Editing a nanobody against a PAAR domain-containing protein

A lone histidine supplies the only aromatic ring at this site, a patch made mostly of loops and rich in prolines and aliphatic side chains. It belongs to a PAAR domain-containing protein from Pseudomonadota, and the binder was a nanobody of 120 residues. Structures and outcomes were computed, not measured, with each change in binding reflecting how a prediction model rated that variant's interface.

Target sequence, possibly one domain of the protein: MIAKSEAYQSDACLERKNMIVPVVCIGDRTSHGGEVIEGFPHADVNGRIPAGVGHQVSCPKCGGTYPIVGPGPGPTLNNIEIAADGMSTACGAKLIAKETDVKLG

Starting nanobody: EVQLVESGGGLVQPGGSLRLSCAASGFTFSRYNMAWFRQAPGKEREFVAESFYEGIIFYGASVVGRFTMSRDDSKNTVYLQMNSLRAEDTAVYYCAASSSRRSEGSYDYWGQGTLVTVSS

The two are predicted to dock like this:
Amino acid sequence: MIAKSEAYQSDACLERKNMIVPVVCIGDRTSHGGEVIEGFPHADVNGRIPAGVGHQVSCPKCGGTYPIVGPGPGPTLNNIEIAADGMSTACGAKLIAKETDVKLG
Amino acid sequence: EVQLVESGGGLVQPGGSLRLSCAASGFTFSRYNMAWFRQAPGKEREFVAESFYEGIIFYGASVVGRFTMSRDDSKNTVYLQMNSLRAEDTAVYYCAASSSRRSEGSYDYWGQGTLVTVSS
Repeated sequence: MIAKSEAYQSDACLERKNMIVPVVCIGDRTSHGGEVIEGFPHADVNGRIPAGVGHQVSCPKCGGTYPIVGPGPGPTLNNIEIAADGMSTACGAKLIAKETDVKLG
Repeated sequence: EVQLVESGGGLVQPGGSLRLSCAASGFTFSRYNMAWFRQAPGKEREFVAESFYEGIIFYGASVVGRFTMSRDDSKNTVYLQMNSLRAEDTAVYYCAASSSRRSEGSYDYWGQGTLVTVSS
């Protein structure tokens, strides 16, 4: 028996399951006219690459690139919180998800 | 009682293809992340792919571009399409299920496995 079903993670993780927001992917824009340019390697959302906290976003308004900052809806991939619509970058831009048929909840 | 039953394993030549299935019962399928793992003789179990929340699919580096995972919630079934098979893909393939919101969390349920042998 490799894993057991008798227990799962703390209630804090389960308590966030009702938040439903679209996943942000490479190519999605921001409120500053920027674009998400980094995401999870080897991950796929309908042919696109999802992004997470710390992944880089270009910003023409502020110049350069800025990481996505938390908090987000809670789900993580390799200990990195998955980015969702309406989250911010370090420069204050808001992420705008293009893909609406995959949501975190 | 929860059951995960893998099928579709067999003997295949290098370069060939196989499609594995995992039929699930005994839990609310749509609320679980489903994953494939594999274990070759004498080796540690290796992550293959995970369907993490409906529509995010994450692959192991050794299979990305060759394997495709999908799920059909209406049939409580996940699939693993394995293309361009190599001898190194020989292993017992296991289906697993987790309710964790973290990909690094533990898996609650495991199937018995299906053997895939890739040889001439």

Residues are numbered sequentially along each chain, not by an antibody scheme. Each design was built on and compared with the reference, meaning the best design up to that point. The first reference was the starting nanobody, whose CDR2 residue I56 rested against target I82 and L104.

Design 1. E54Q in CDR2 and R102D in CDR3 together increased predicted affinity. Neither original residue had held a steady contact. In a shifted pose, binder Q54 grazed target V102 and K103, while binder D102 hydrogen-bonded to target T76, backbone included. A carboxylate is a natural partner for a threonine's hydroxyl and amide, but neither edit was tested alone, so the credit could not be divided. Both were carried forward.

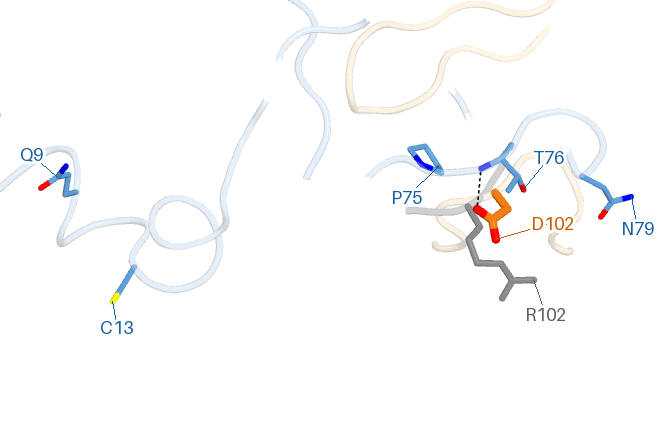
R102D near target Q9, C13, P75, T76 and N79, with the old side chain in gray, the new one in orange and target residues in blue. Here and below, any dashes link polar atoms that lie close in one sampled model; the discussion ignores those that don't recur across predictions.

Design 2. With S106D in CDR3, the nanobody ranked better. Neither serine nor aspartate made steady contact with the target. Elsewhere, binder R101 gained a hydrogen bond to the backbone of target G74, and binder D102 settled against target T76. The effect was presumably indirect, perhaps through the shape of the loop. This design became the reference.

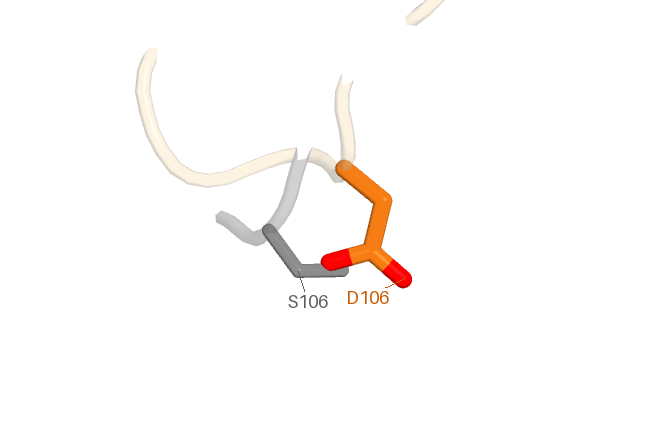
S106D, with no target residue close enough to be drawn.

Design 3. S103Y in CDR3 brought a large decrease in predicted affinity. The serine had paired backbone to backbone with target T76, lain against L77 and hydrogen-bonded to the backbone of N78. With tyrosine, the model could not place the nanobody reliably. Where main chains approach so closely, there was probably no room for a large side chain. The reference kept its serine.

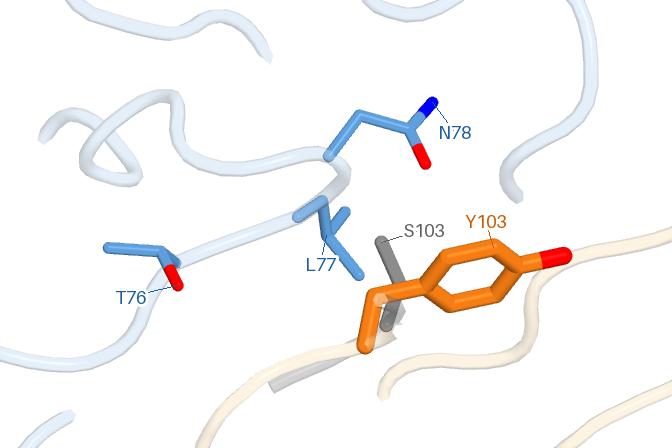
S103Y beside target T76, L77 and N78.

Design 4. E104Y, one position further along CDR3, ranked far worse. The glutamate had hydrogen-bonded to target T76 and to the backbone of N78 and N79, while resting against both asparagines. Tyrosine kept only the packing on N78, and binder R101 lost its bond to target G74. The rigid ring may have fitted poorly here, and the edit was dropped.

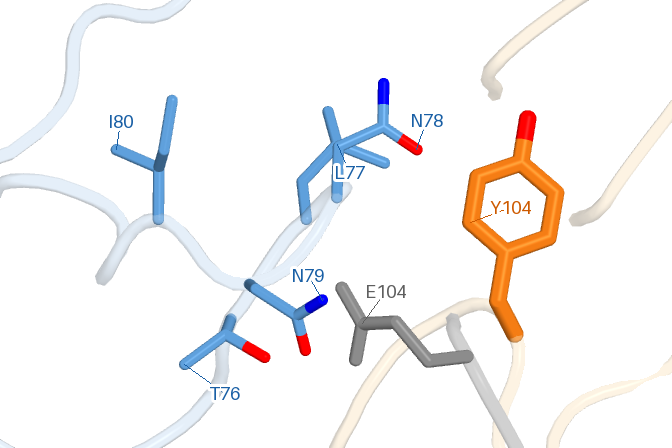
E104Y beside the target stretch from T76 to I80.

Design 5. Predicted affinity fell steeply with E104T. Threonine held none of the glutamate's contacts, and the backbone of target G74 and N78 lost hydrogen bonds from binder R101 and S103, respectively. Being small and polar was evidently not enough, and branching next to the main chain may have disturbed the loop. The reference was unchanged.

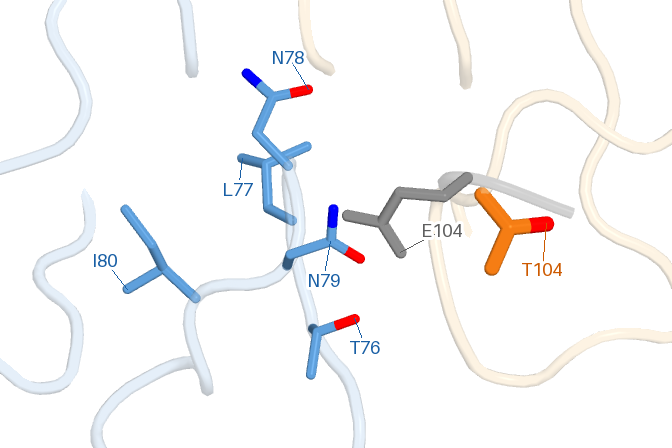
E104T next to target T76, L77, N78, N79 and I80.

Design 6. The CDR2 pair I57Y and F58P left the ranking about the same. Binder Y57 preserved the isoleucine's backbone pairing with target D44, an interaction that does not directly involve the side chain. Binder P58 still touched target L77 but gave up the phenylalanine's contact with A43. Binder R101 again lost its bond to target G74, which suggested that this loss alone need not be costly. Neither edit was kept.

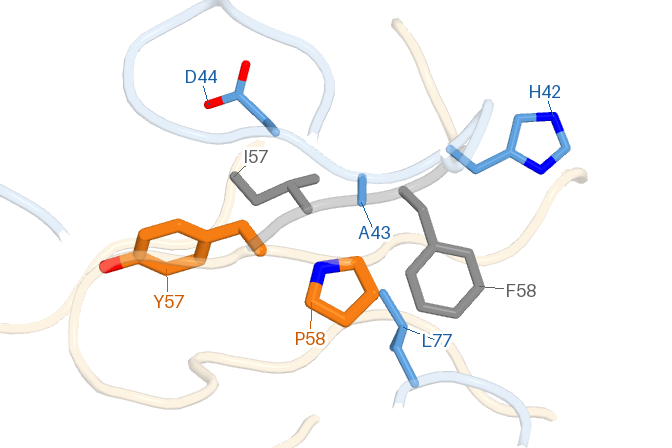
I57Y and F58P near target H42, A43, D44 and L77.

Design 7. D102E in CDR3 decreased predicted affinity sharply. Aspartate had both hydrogen-bonded to and packed against target T76, whereas glutamate only brushed it. CDR2 contacts were also reshuffled, with binder F52 moving from target I82 to L77 and binder Y53 leaving target P75. Since the charge was unchanged, the likely problem was reach: one extra methylene could carry the carboxylate past its partners. Aspartate stayed.

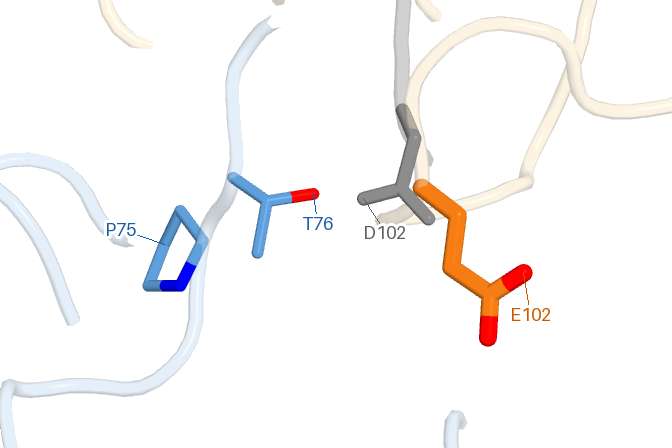
D102E beside target P75 and T76.

Design 8. The CDR3 charge reversal R101E ranked far below the reference. Arginine had hydrogen-bonded to the backbone of target P73 and G74 and lain against P75. The glutamate variant yielded no trustworthy pose. Arginine can donate hydrogen bonds to backbone carbonyls and a carboxylate cannot, which, along with the reversed charge, may explain the result. The edit was discarded.

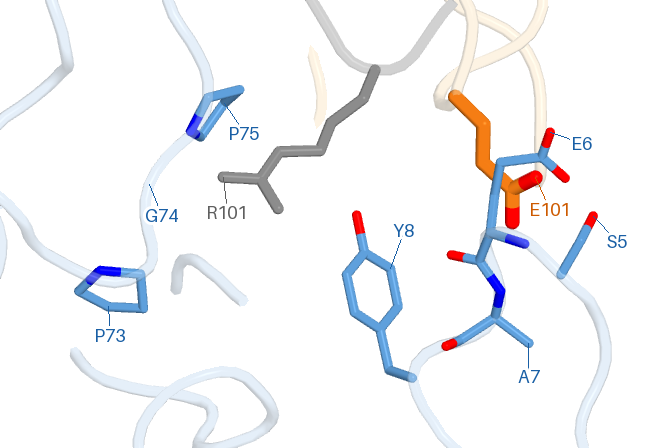
R101E, with the variant laid onto the earlier design's pose, near target S5 to Y8 and P73 to P75.

Design 9. Y53N in CDR2 lowered predicted affinity. The tyrosine had rested on target P75, while asparagine found no lasting contact. Aromatic rings pack well against proline, and a short polar amide probably could not replace that surface. The reference retained tyrosine.

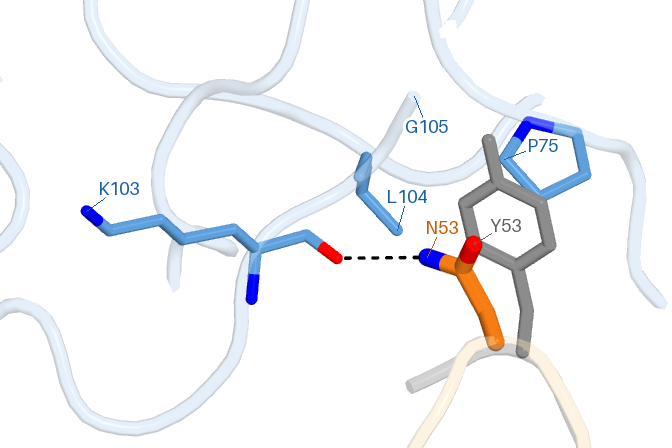
Y53N, with the old binder laid onto the new pose, near target P75, K103, L104 and G105.

Design 10. E104L in CDR3 increased predicted affinity. Leucine gave up the glutamate's hydrogen bonds and only skimmed target N78. The pose shifted, bringing binder F52 onto target L77 and binder Y53 onto target V23 and P73, while binder F58 left target A43 and binder S103 lost its bond to target N78. The glutamate's bonds were therefore dispensable, and their loss could not by itself explain designs 4 and 5. Leucine may have allowed closer CDR2 packing, though the contacts did not reveal why it differed so much from tyrosine and threonine. This became the reference.

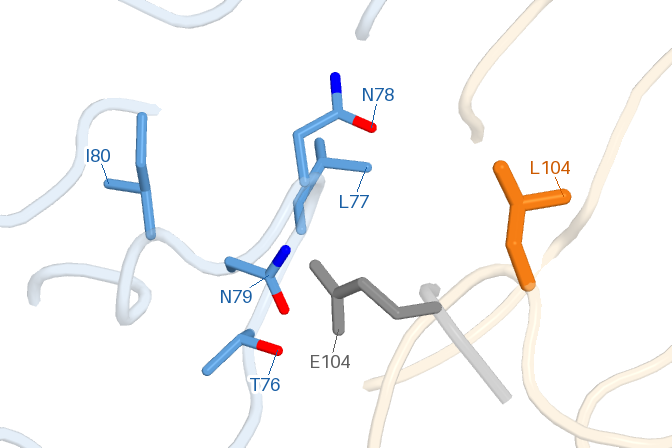
E104L alongside target T76, L77, N78, N79 and I80.

Design 11. After G55Q in CDR2, the nanobody ranked much worse. Glycine had lightly touched target D44 and V45. Glutamine hydrogen-bonded to target N46 and packed on target V102, but in an altered pose, where binder F52 lost target L77 and binder Y53 lost target V23 and P73. The new contacts apparently did not make up for the packing they displaced, and glycine was retained.

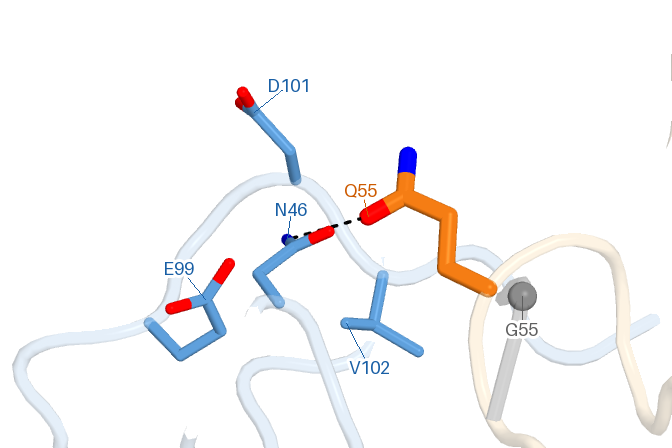
G55Q, with the old binder laid onto the new pose, near target N46, E99, D101 and V102.

Design 12. S103R in CDR3 caused a large drop in predicted affinity. Serine had still been pairing with the backbone of target T76 and touching L77, but with arginine no dependable pose emerged. Tyrosine and arginine differ greatly in chemistry yet gave the same result, pointing to bulk as the probable cause. The reference stood.

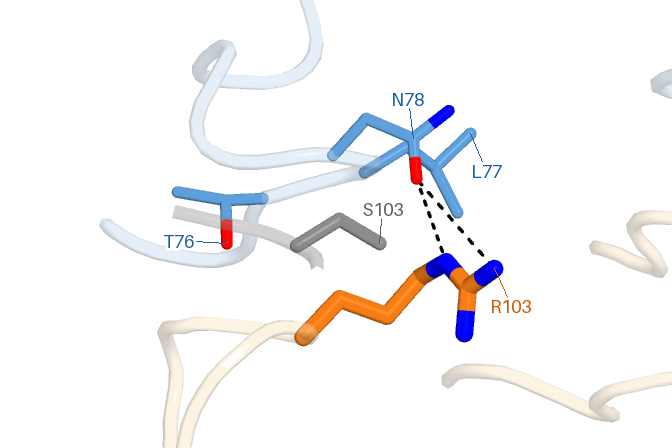
S103R next to target T76, L77 and N78.

Design 13. G55Y in CDR2 ranked far worse than the reference. Tyrosine traded the glycine's light contacts for packing on target V102, and the nanobody moved. Binder Y53 came away from target V23, P73 and I82, although binder S100 and S103 gained hydrogen bonds to target R16 and N78, respectively. As with glutamine, this suggested that the turn needed glycine's small size or backbone flexibility. The edit was not kept.

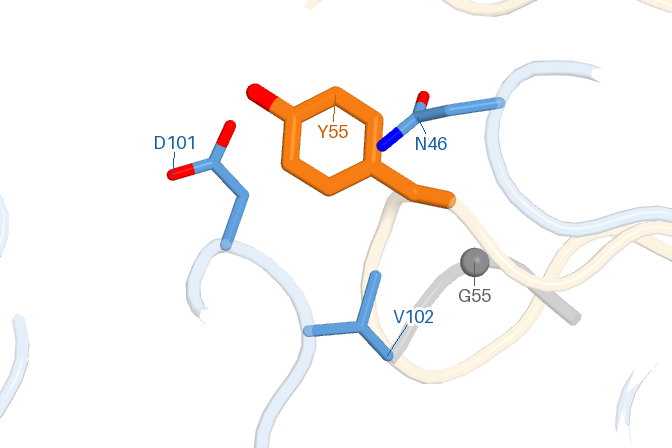
G55Y near target N46, D101 and V102.

Design 14. Combining Y53L in CDR2 with D102E in CDR3 decreased predicted affinity greatly. Binder Y53 had spanned target V23, P73, P75 and I82, but leucine reached only P75. Binder E102 lost the aspartate's hydrogen bonds and merely grazed target T76 and N79. In the shifted pose, binder Q54 also let go of target V21 and V23. Because D102E had been very costly alone, leucine's share was uncertain. Both edits were dropped.

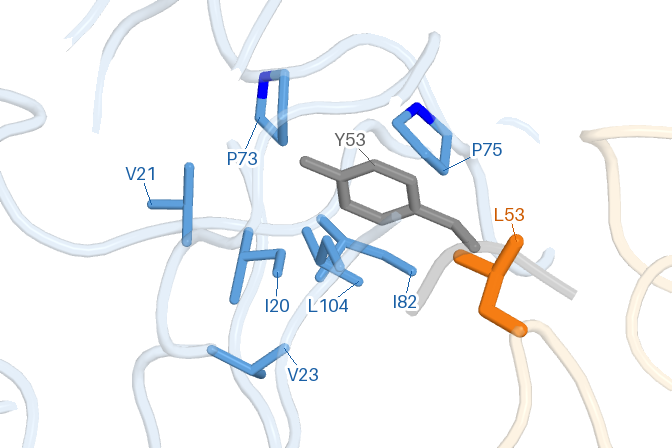
Y53L among target I20, V21, V23, P73, P75, I82 and L104.

Design 15. F58I in CDR2 made little difference to predicted affinity. Phenylalanine had packed against target H42, L77 and N78, and isoleucine kept H42 and L77 while exchanging N78 for A43. A nonpolar side chain without a ring seemed to be sufficient here. With no clear gain, the reference kept phenylalanine.

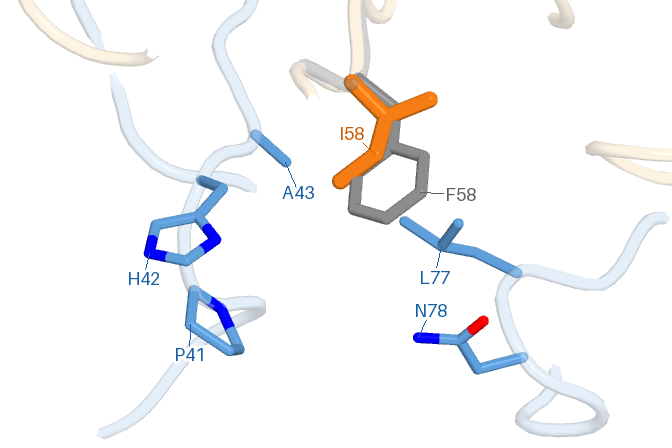
F58I among target P41, H42, A43, L77 and N78.

Design 16. The nanobody ranked worse with I57N in CDR2. The backbone pairing with target D44 survived, but the pose changed and binder Y53 lost target V23, P73 and I82. The contacts at position 57 itself did not explain the decrease. Isoleucine and tyrosine both favor extended backbones more than asparagine does, so the edit may have loosened the strand supporting CDR2. It was set aside.

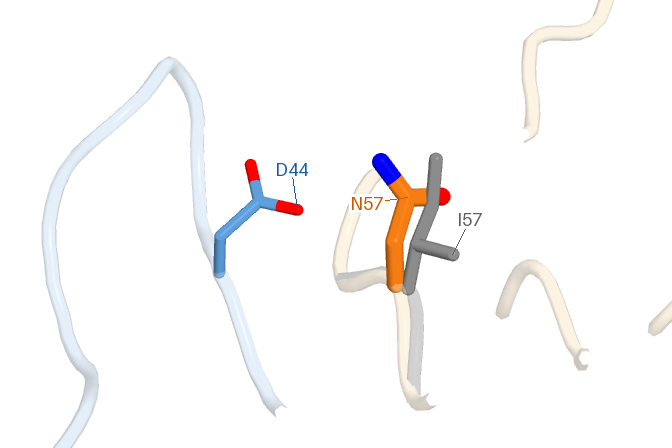
I57N, with the old binder laid onto the new pose, beside target D44.

Design 17. Y53R and F58T, both in CDR2, together produced a steep decrease in predicted affinity. Binder R53 held none of the tyrosine's contacts, and binder T58 touched target A43 and L77 but no longer H42 or N78. As the pose shifted, binder Q54 left target V21 and V23, and binder I56 left target P50. A charged residue at position 53 plausibly suited the nonpolar patch poorly, but neither edit was isolated. Neither was carried forward.

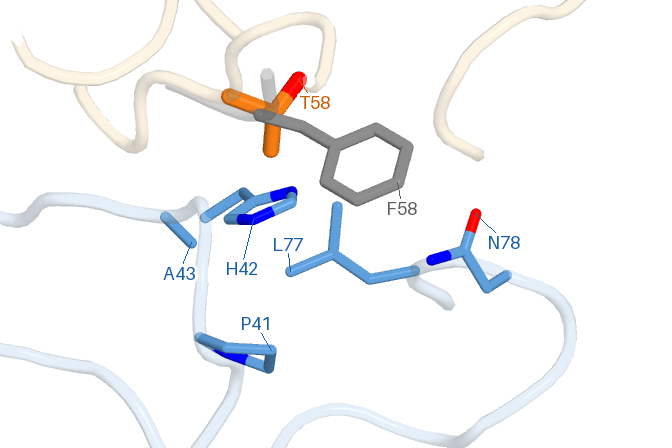
F58T near target P41, H42, A43, L77 and N78.

The best design overall was design 10, carrying E54Q, R102D, E104L and S106D. It ranked far better than the starting nanobody, and its interface was predicted with confidence.

Final nanobody: EVQLVESGGGLVQPGGSLRLSCAASGFTFSRYNMAWFRQAPGKEREFVAESFYQGIIFYGASVVGRFTMSRDDSKNTVYLQMNSLRAEDTAVYYCAASSSRDSLGDYDYWGQGTLVTVSS

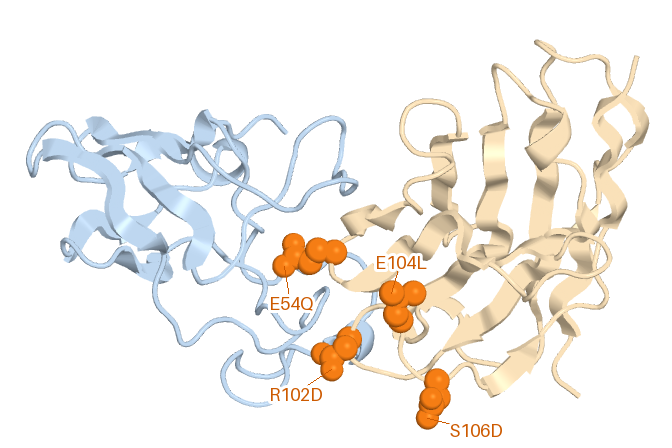
The whole final complex, with the target in pale blue, the binder in pale orange and the side chains that differ from the start as orange spheres.

Across these designs, the predictions favored a CDR2 that covered the target's nonpolar loops. Binder F52 lay on target L77 and I82, binder Y53 on V23, P73, P75 and I82, and binder I56 on V23, V45, P50 and I82. Position 53 did best with its aromatic ring, and position 55 with glycine. Binder Q54 packed on target I20 and V23 and hydrogen-bonded to the backbone of V21. Binder I57 and Y59 paired with the backbone of target D44 and H42, respectively, and binder F58 and framework V64 lay against that histidine. Position 58 accepted either phenylalanine or isoleucine.

In CDR3, the predictions favored a close fit to the target stretch from G74 to L77: arginine at binder position 101, a short aspartate at 102 to hydrogen-bond with target T76, and a small serine at 103, where the backbones paired. Leucine at 104 and aspartate at 106 also helped, apparently indirectly. The binder edits to avoid, by these predictions, were bulk at 55 or 103, glutamate at 101 or 102, asparagine at 53 or 57, and tyrosine or threonine at 104.